# Designing a nanobody against Bridging integrator 3

The target is Bridging integrator 3 from Sauria, and the sequence used may be just one domain of it.

Target sequence: FKNPHRFSGVFPSLNMAVKRREQVLQDYKRLQSKVEKYEEKEKTGPILTKLHQAREELRPVKDDFEAKNKQLLEEMPKFYSSRTDYFKPSFESLIRAQ

Starting nanobody: QVQLQESGGGLVQAGGSLRLSCAASGRITNNYVMGWFRQAPGTEREFVAAINLGKGKTYYADSVKGRFTISIDKAKNTVYLQMNSLKPEDTAVYYCAAIPTKLSDGGYDYWGQGTQVTVSS

Backbone model:
Amino acid sequence: FKNPHRFSGVFPSLNMAVKRREQVLQDYKRLQSKVEKYEEKEKTGPILTKLHQAREELRPVKDDFEAKNKQLLEEMPKFYSSRTDYFKPSFESLIRAQ
Amino acid sequence: QVQLQESGGGLVQAGGSLRLSCAASGRITNNYVMGWFRQAPGTEREFVAAINLGKGKTYYADSVKGRFTISIDKAKNTVYLQMNSLKPEDTAVYYCAAIPTKLSDGGYDYWGQGTQVTVSS
Repeated sequence: FKNPHRFSGVFPSLNMAVKRREQVLQDYKRLQSKVEKYEEKEKTGPILTKLHQAREELRPVKDDFEAKNKQLLEEMPKFYSSRTDYFKPSFESLIRAQ
Repeated sequence: QVQLQESGGGLVQAGGSLRLSCAASGRITNNYVMGWFRQAPGTEREFVAAINLGKGKTYYADSVKGRFTISIDKAKNTVYLQMNSLKPEDTAVYYCAAIPTKLSDGGYDYWGQGTQVTVSS
């Protein structure tokens, strides 16, 4: 391949983004379960306080997951298109030899 | 979307009374609990009283039981807190809240901006 460093840089960056998304998803699921636990209880004063606190903890983690997920979905098509461009000259050379 | 506006705060002598109002400017469904929290300087916000709009059940902090009464006028979309036998330790900013019993898509607790209650000795 003509630009190995360019491919190498793209692959590690994508893998890091997938890993970061997965880490946030685990926190999101945990905090969502915490919120659901309090939502199942009678809404006494102490439960309302804990529910509010749990929802406030969940909100930034949910927003972070949604942002990372959106970013990953937007970058995957660009990554595929970039790889196609890298291989295009080699593919054309192969066709001419035939 | 829900907006909450508190009113009725002010300065009152110990032993006196105030009535706080919280007008909601959006649809509040029966799957909400509406209530009052308060915060004095240098302390965390604490629960005061709540009413479950679906069941009508009320809840009170131990420190206000027998002195405060929460009620709702559904026609006016307004929750009230009647505060009797006020003490200097009731001095705080009082916040109205609308808290859904379960999160929906976008799931939000709504809060007003607060109204000051000051109880002098």

The site is a helical region of the target, with Glu39, Glu40, Leu48, His52 and Arg55 in helices and Glu42, Lys43 and Thr44 in a loop. Numbering runs sequentially along each chain and follows no antibody scheme. Every structure and outcome here comes from computational prediction of the interface, and none is measured. All substitutions are in the binder.

## 1. Position 59

What happens with Tyr59→Pro in CDR2? Predicted affinity rises, and the substitution is kept. Tyrosine hydrogen-bonds to target Glu42 and lies along the loop, while proline only grazes target Lys43, Thr44 and Gly45. Elsewhere, binder Tyr108 settles against target Arg55 and Arg59, which may outweigh the lost bond.

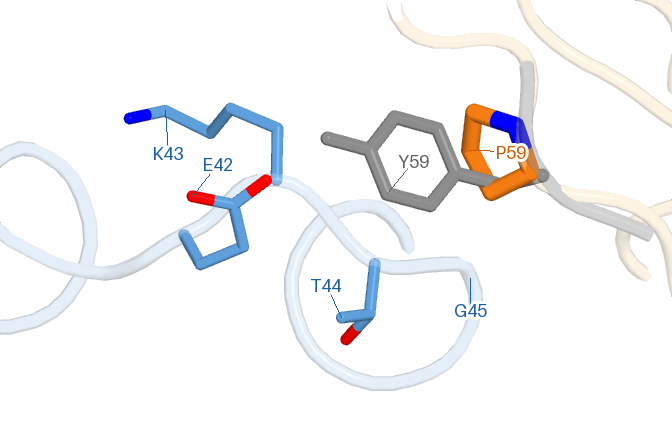
Tyr59→Pro beside target Glu42 to Gly45, with the old side chain gray, the new one orange and the target blue. Throughout, dashed lines are the polar contacts of just the one model drawn; the discussion ignores those that don't recur across predictions.

## 2. Positions 101 and 103

How do Thr101→Ser and Leu103→Val in CDR3 fare? Computed binding goes down. Position 101 stays peripheral, and valine keeps the backbone hydrogen bond to target Glu39. Binder Lys102 gains a salt bridge to target Glu40, but binder Tyr108 leaves target Arg55, a possible source of the loss.

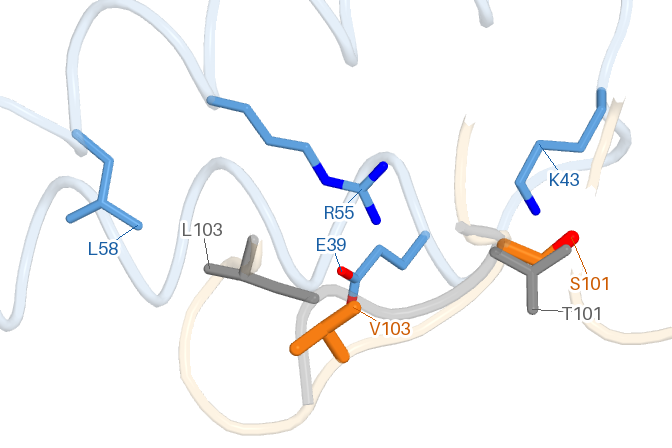
Thr101→Ser and Leu103→Val near target Glu39, Lys43 and Arg55.

## 3. Position 101

What about Thr101→Asp alone? Predicted affinity is essentially unchanged, and threonine stays. Either residue only brushes target Glu39, Lys43 and Arg55, so the new charge apparently finds no firm partner.

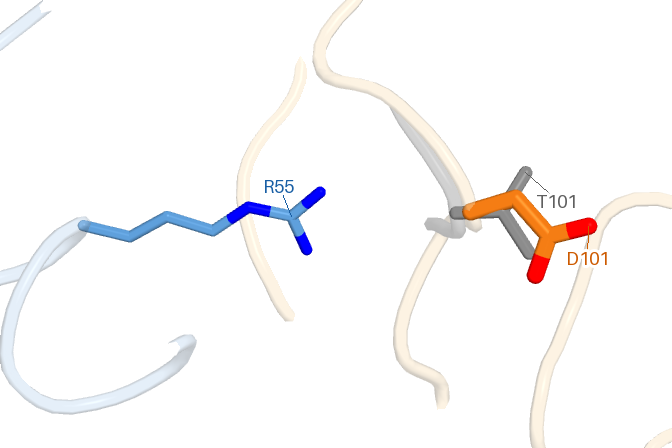
Thr101→Asp near target Arg55.

## 4. Positions 102 and 109

What follows from Lys102→His and Asp109→Tyr in CDR3? The predicted loss is large. Lysine rests against target Glu39, while aspartate hydrogen-bonds to target His52 and forms a salt bridge with Arg55. Tyrosine cannot supply that charge, but this design cannot be placed reliably, so its contacts are unknown.

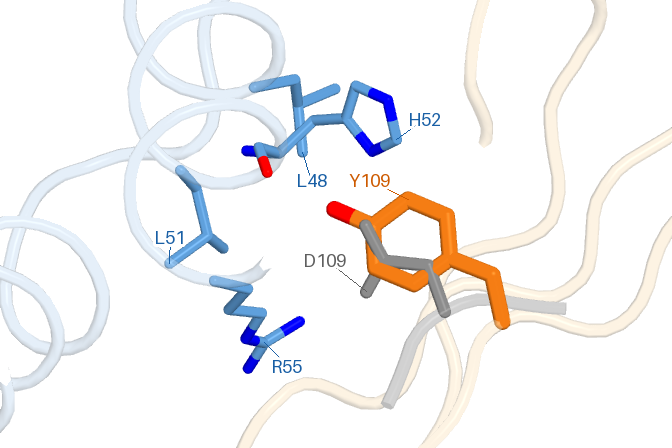
Asp109→Tyr near target Leu48, His52 and Arg55.

## 5. Positions 99 and 108

Where do Ile99→Phe and Tyr108→Glu, both in CDR3, take us? Computed binding goes up, making this the best design so far. Isoleucine meets target Leu48, whereas phenylalanine also reaches His52, which gains contacts with binder Asp109 and Trp111. Glutamate gives up tyrosine's contacts with target Arg55 and Arg59. Closer packing around the histidine is the likely benefit, though the substitutions are not separated.

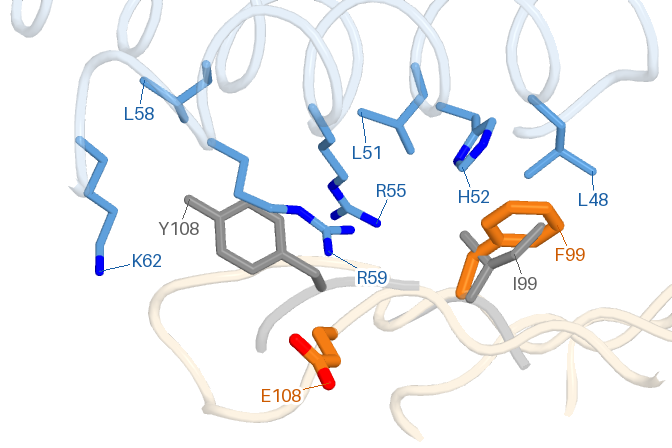
Ile99→Phe and Tyr108→Glu near target Leu48, His52, Arg55 and Arg59.

## 6. Positions 50 and 103

What do Ala50→His in CDR2 and Leu103→Phe do? Predicted affinity falls sharply, and no dependable complex emerges. Alanine sits at the edge of target Leu48, and leucine leans on target Arg55 while its backbone bonds to Glu39. Either larger replacement might crowd the interface.

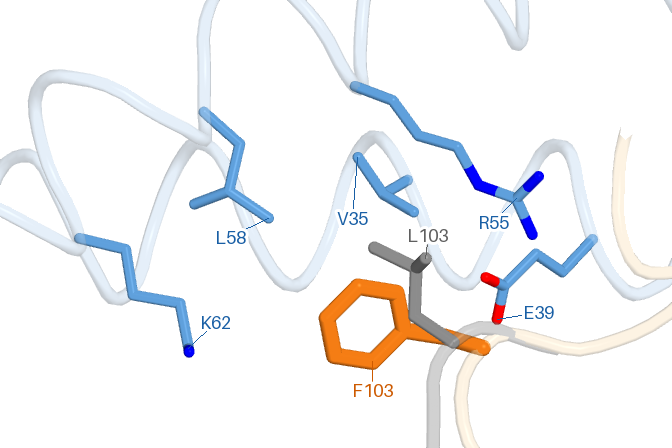
Leu103→Phe near target Val35, Glu39 and Arg55.

## 7. Positions 101 and 109

And Thr101→Ser with Asp109→Glu? The pair is predicted to be tolerated, with no clear gain, and is not kept. Serine remains peripheral. Glutamate preserves the hydrogen bond to target His52 and the salt bridge to Arg55, although it approaches the like charge of target Glu56. The longer acid seems able to do the same job.

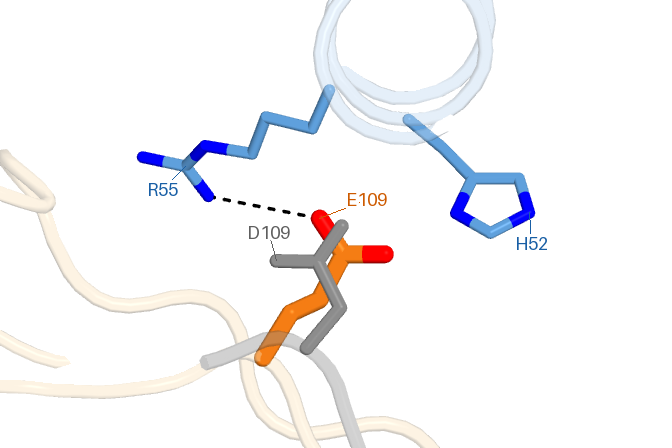
Asp109→Glu beside target His52 and Arg55.

## 8. Positions 50 and 109

What comes of Ala50→Trp with Asp109→Ser? Computed binding drops steeply, leaving no trustworthy arrangement to inspect. Tryptophan adds bulk near target Leu48, and serine removes the charge that pairs with target Arg55. Either could be responsible.

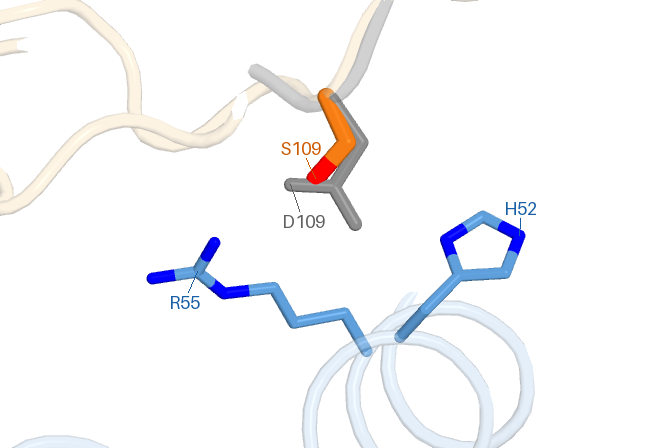
Asp109→Ser laid onto the earlier design's pose, beside target His52 and Arg55.

## 9. Positions 29 and 99

How does the design respond to Thr29→Ser in CDR1 and Phe99→Ile? It suffers a large predicted loss. Neither residue at 29 holds a target contact. Isoleucine only skims target Leu48 and misses His52, which also loses contacts with binder Asp109 and Trp111. This suggests that the phenylalanine ring organizes the patch.

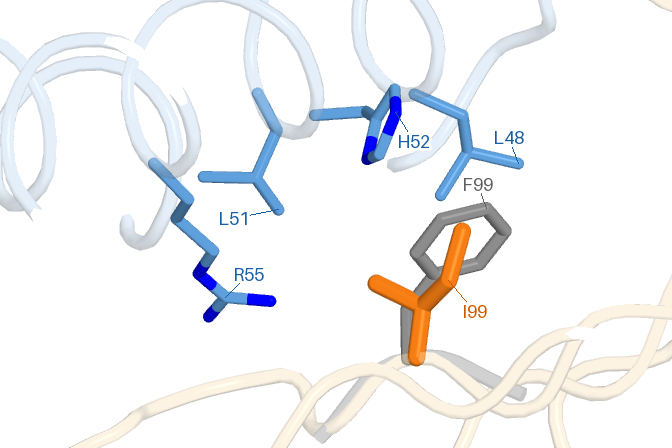
Phe99→Ile near target Leu48, Leu51, His52 and Arg55.

## 10. Positions 59 and 105

What would you expect from Pro59→His with Asp105→Leu in CDR3? Predicted affinity rises, and both enter the best design so far. Histidine keeps proline's contact with target Thr44 and adds packing and a hydrogen bond to Glu42. A hydrogen-bond donor plausibly suits that acid. Position 105 has no lasting contact before or after, though an indirect contribution remains possible.

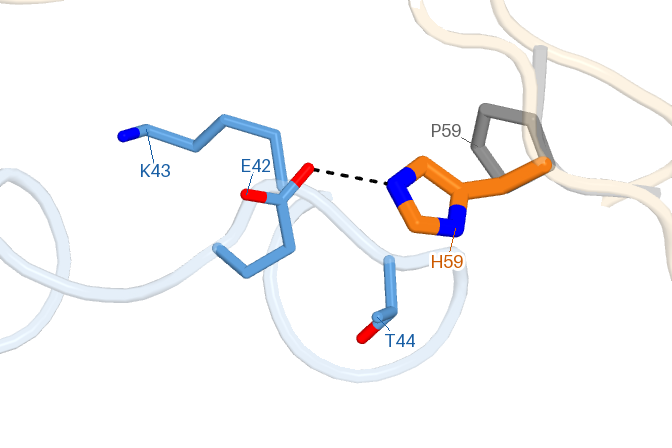
Pro59→His beside target Glu42, Lys43 and Thr44.

## 11. Position 109

What does Asp109→His do by itself? It is predicted to be severely damaging. Histidine hydrogen-bonds to target His52 and Arg55 and lies against both, but the salt bridge disappears, as does binder Trp111's hydrogen bond to His52. Extra contact apparently cannot replace a negative charge facing arginine.

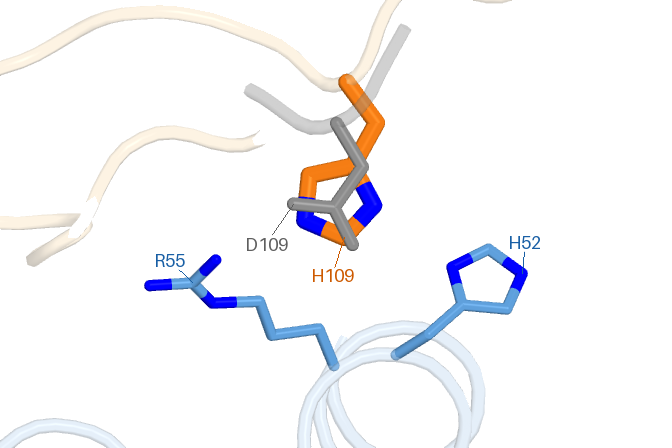
Asp109→His beside target His52 and Arg55.

## 12. Positions 99 and 103

How about Phe99→Arg with Leu103→Ser? Computed binding goes far down, and the binder's placement becomes uncertain. Phenylalanine covers target Leu48 and His52, and leucine meets Arg55. Polar replacements probably sacrifice that packing, and the new arginine may also repel the target's.

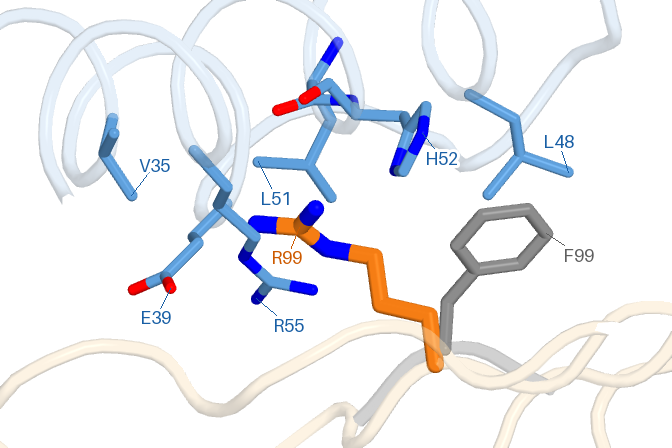
Phe99→Arg laid onto the earlier design's pose, near target Leu48, His52 and Arg55.

## 13. Positions 99 and 109

What results from Phe99→Tyr and Asp109→Arg? Predicted affinity falls a long way, with no reliable binding geometry. Reversing the charge opposite target Arg55 is a likely cause, but tyrosine's hydroxyl near target Leu48 cannot be cleared of blame.

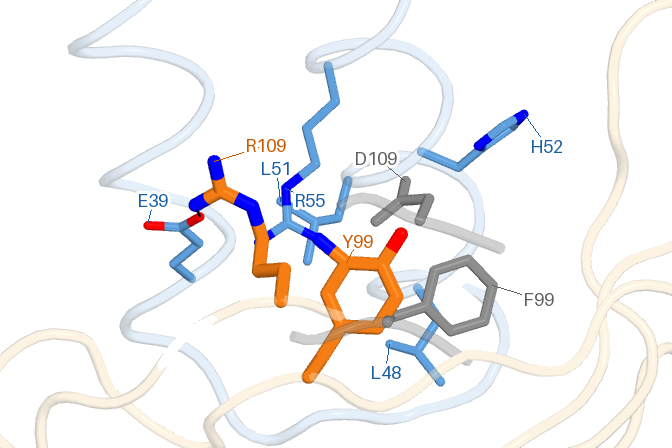
Phe99→Tyr and Asp109→Arg near target Leu48, His52 and Arg55.

## 14. Positions 103 and 109

Where does Leu103→Val with Asp109→Trp lead? It brings a heavy predicted loss, and the new contacts cannot be read with confidence. Tryptophan puts a bulky neutral ring where aspartate engages target His52 and Arg55, while valine may reach Arg55 less well than leucine.

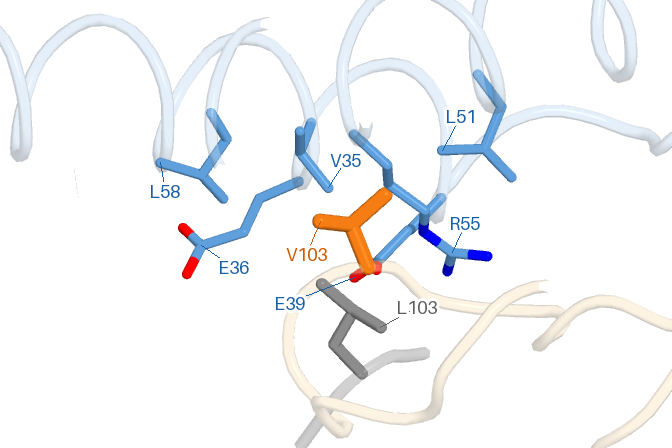
Leu103→Val laid onto the earlier design's pose, near target Glu39 and Arg55.

## 15. Positions 59 and 101

What is the effect of His59→Tyr with Thr101→Ile? Computed binding goes down. Tyrosine retains the hydrogen bond to target Glu42 and adds contact with Lys43, while isoleucine stays as peripheral as threonine. Binder Lys57 slips off target Glu42, but otherwise the contacts do little to explain the result.

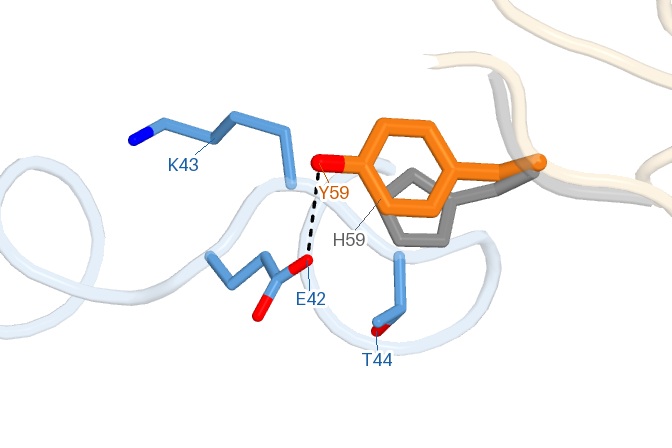
His59→Tyr beside target Glu42, Lys43 and Thr44.

## 16. Positions 99 and 100

How do Phe99→Trp and Pro100→Arg, neighbors in CDR3, perform? They are predicted to be very damaging, and no convincing complex forms. Tryptophan may be too large for the space by target Leu48 and His52. Replacing proline may loosen the backbone that hydrogen-bonds to target Arg55.

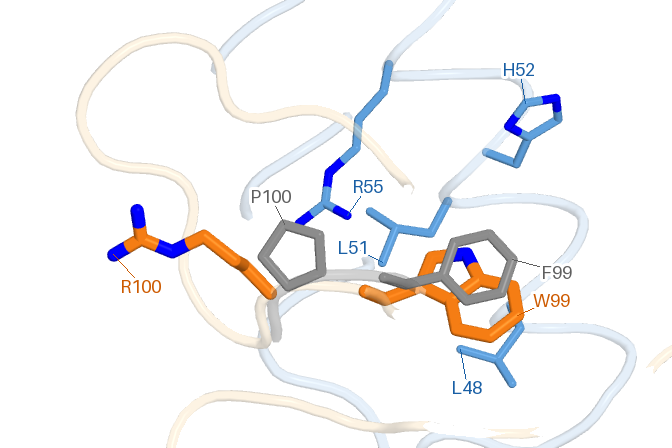
Phe99→Trp and Pro100→Arg near target Leu48, His52 and Arg55.

## 17. Positions 50 and 59

What about Ala50→Ile with His59→Ser? Predicted affinity falls steeply. Isoleucine gains packing against target Thr44 and Leu48, but serine loses histidine's hold on Glu42 and Thr44, and binder Lys57 also leaves Glu42. Releasing that loop may cost more than the new contacts repay, even with a salt bridge from binder Glu108 to target Arg59.

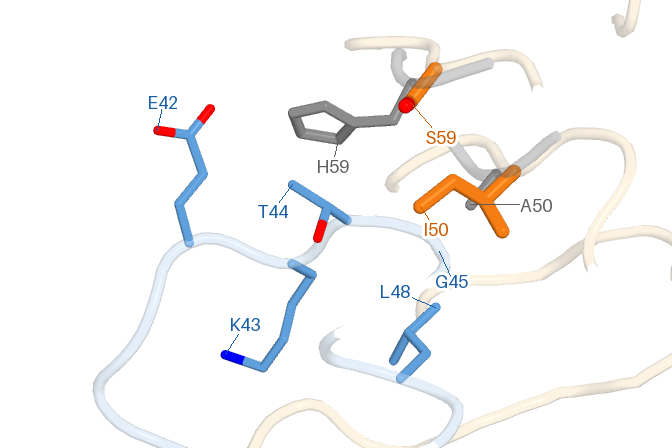
Ala50→Ile and His59→Ser near target Glu42, Thr44 and Leu48.

## 18. Position 109

What happens with Asp109→Asn alone? The result is a predicted loss. Asparagine hydrogen-bonds to target His52 and Arg55 but forms no salt bridge, and binder Trp111 loses its bond to His52. Because the amide is nearly the size of the acid, this is the cleanest sign that charge matters here.

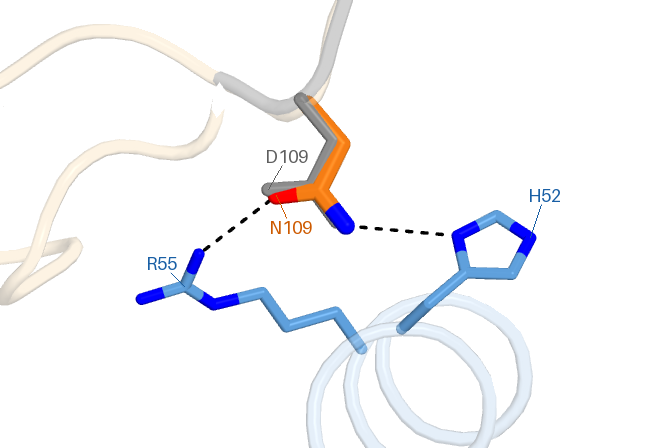
Asp109→Asn beside target His52 and Arg55.

## 19. Positions 100 and 101

What do Pro100→Trp and Thr101→Lys bring? Computed binding goes down sharply. The backbone hydrogen bond to target Arg55 survives and lysine hardly meets the target, yet binder Asp109 loses its grip on target His52. A change in CDR3's shape could explain this effect at a distance.

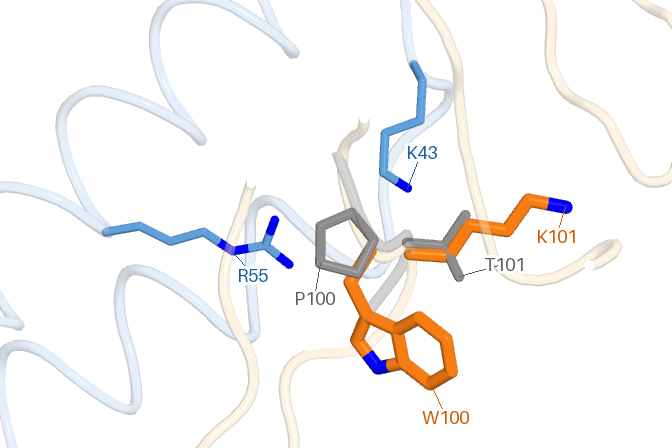
Pro100→Trp and Thr101→Lys near target Lys43 and Arg55.

## What the target wants

The best design overall is design 10, which differs from the start by Tyr59→His, Ile99→Phe, Asp105→Leu and Tyr108→Glu. Its predicted binding is far better than the starting nanobody's, with moderate confidence in the modelled interface.

Final sequence: QVQLQESGGGLVQAGGSLRLSCAASGRITNNYVMGWFRQAPGTEREFVAAINLGKGKTHYADSVKGRFTISIDKAKNTVYLQMNSLKPEDTAVYYCAAFPTKLSLGGEDYWGQGTQVTVSS

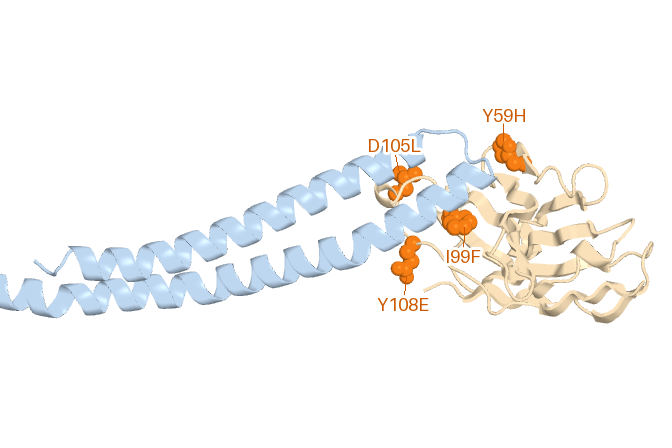
The final complex, with the target pale blue, the binder pale orange and side chains that differ from the start as orange spheres.

The predictions favor an acid at binder position 109, aspartate or glutamate, facing target His52 and Arg55. They favor phenylalanine at 99 across target Leu48 and His52, supported by framework Trp111, and histidine at 59 against target Glu42 and Thr44. Binder Pro100, Lys102 and Leu103 are worth retaining for their contacts with target Glu39, Glu40 and Arg55. Apart from the acid, these preferences rest on paired substitutions and are less certain.

Binder position 101 appears to accept small polar residues, while Leu105 and Glu108 have no demonstrated benefit of their own. The predictions argue against neutralizing or reversing the charge at 109 and, more tentatively, against enlarging Ala50, replacing Pro100, or putting a charged or larger side chain at 99.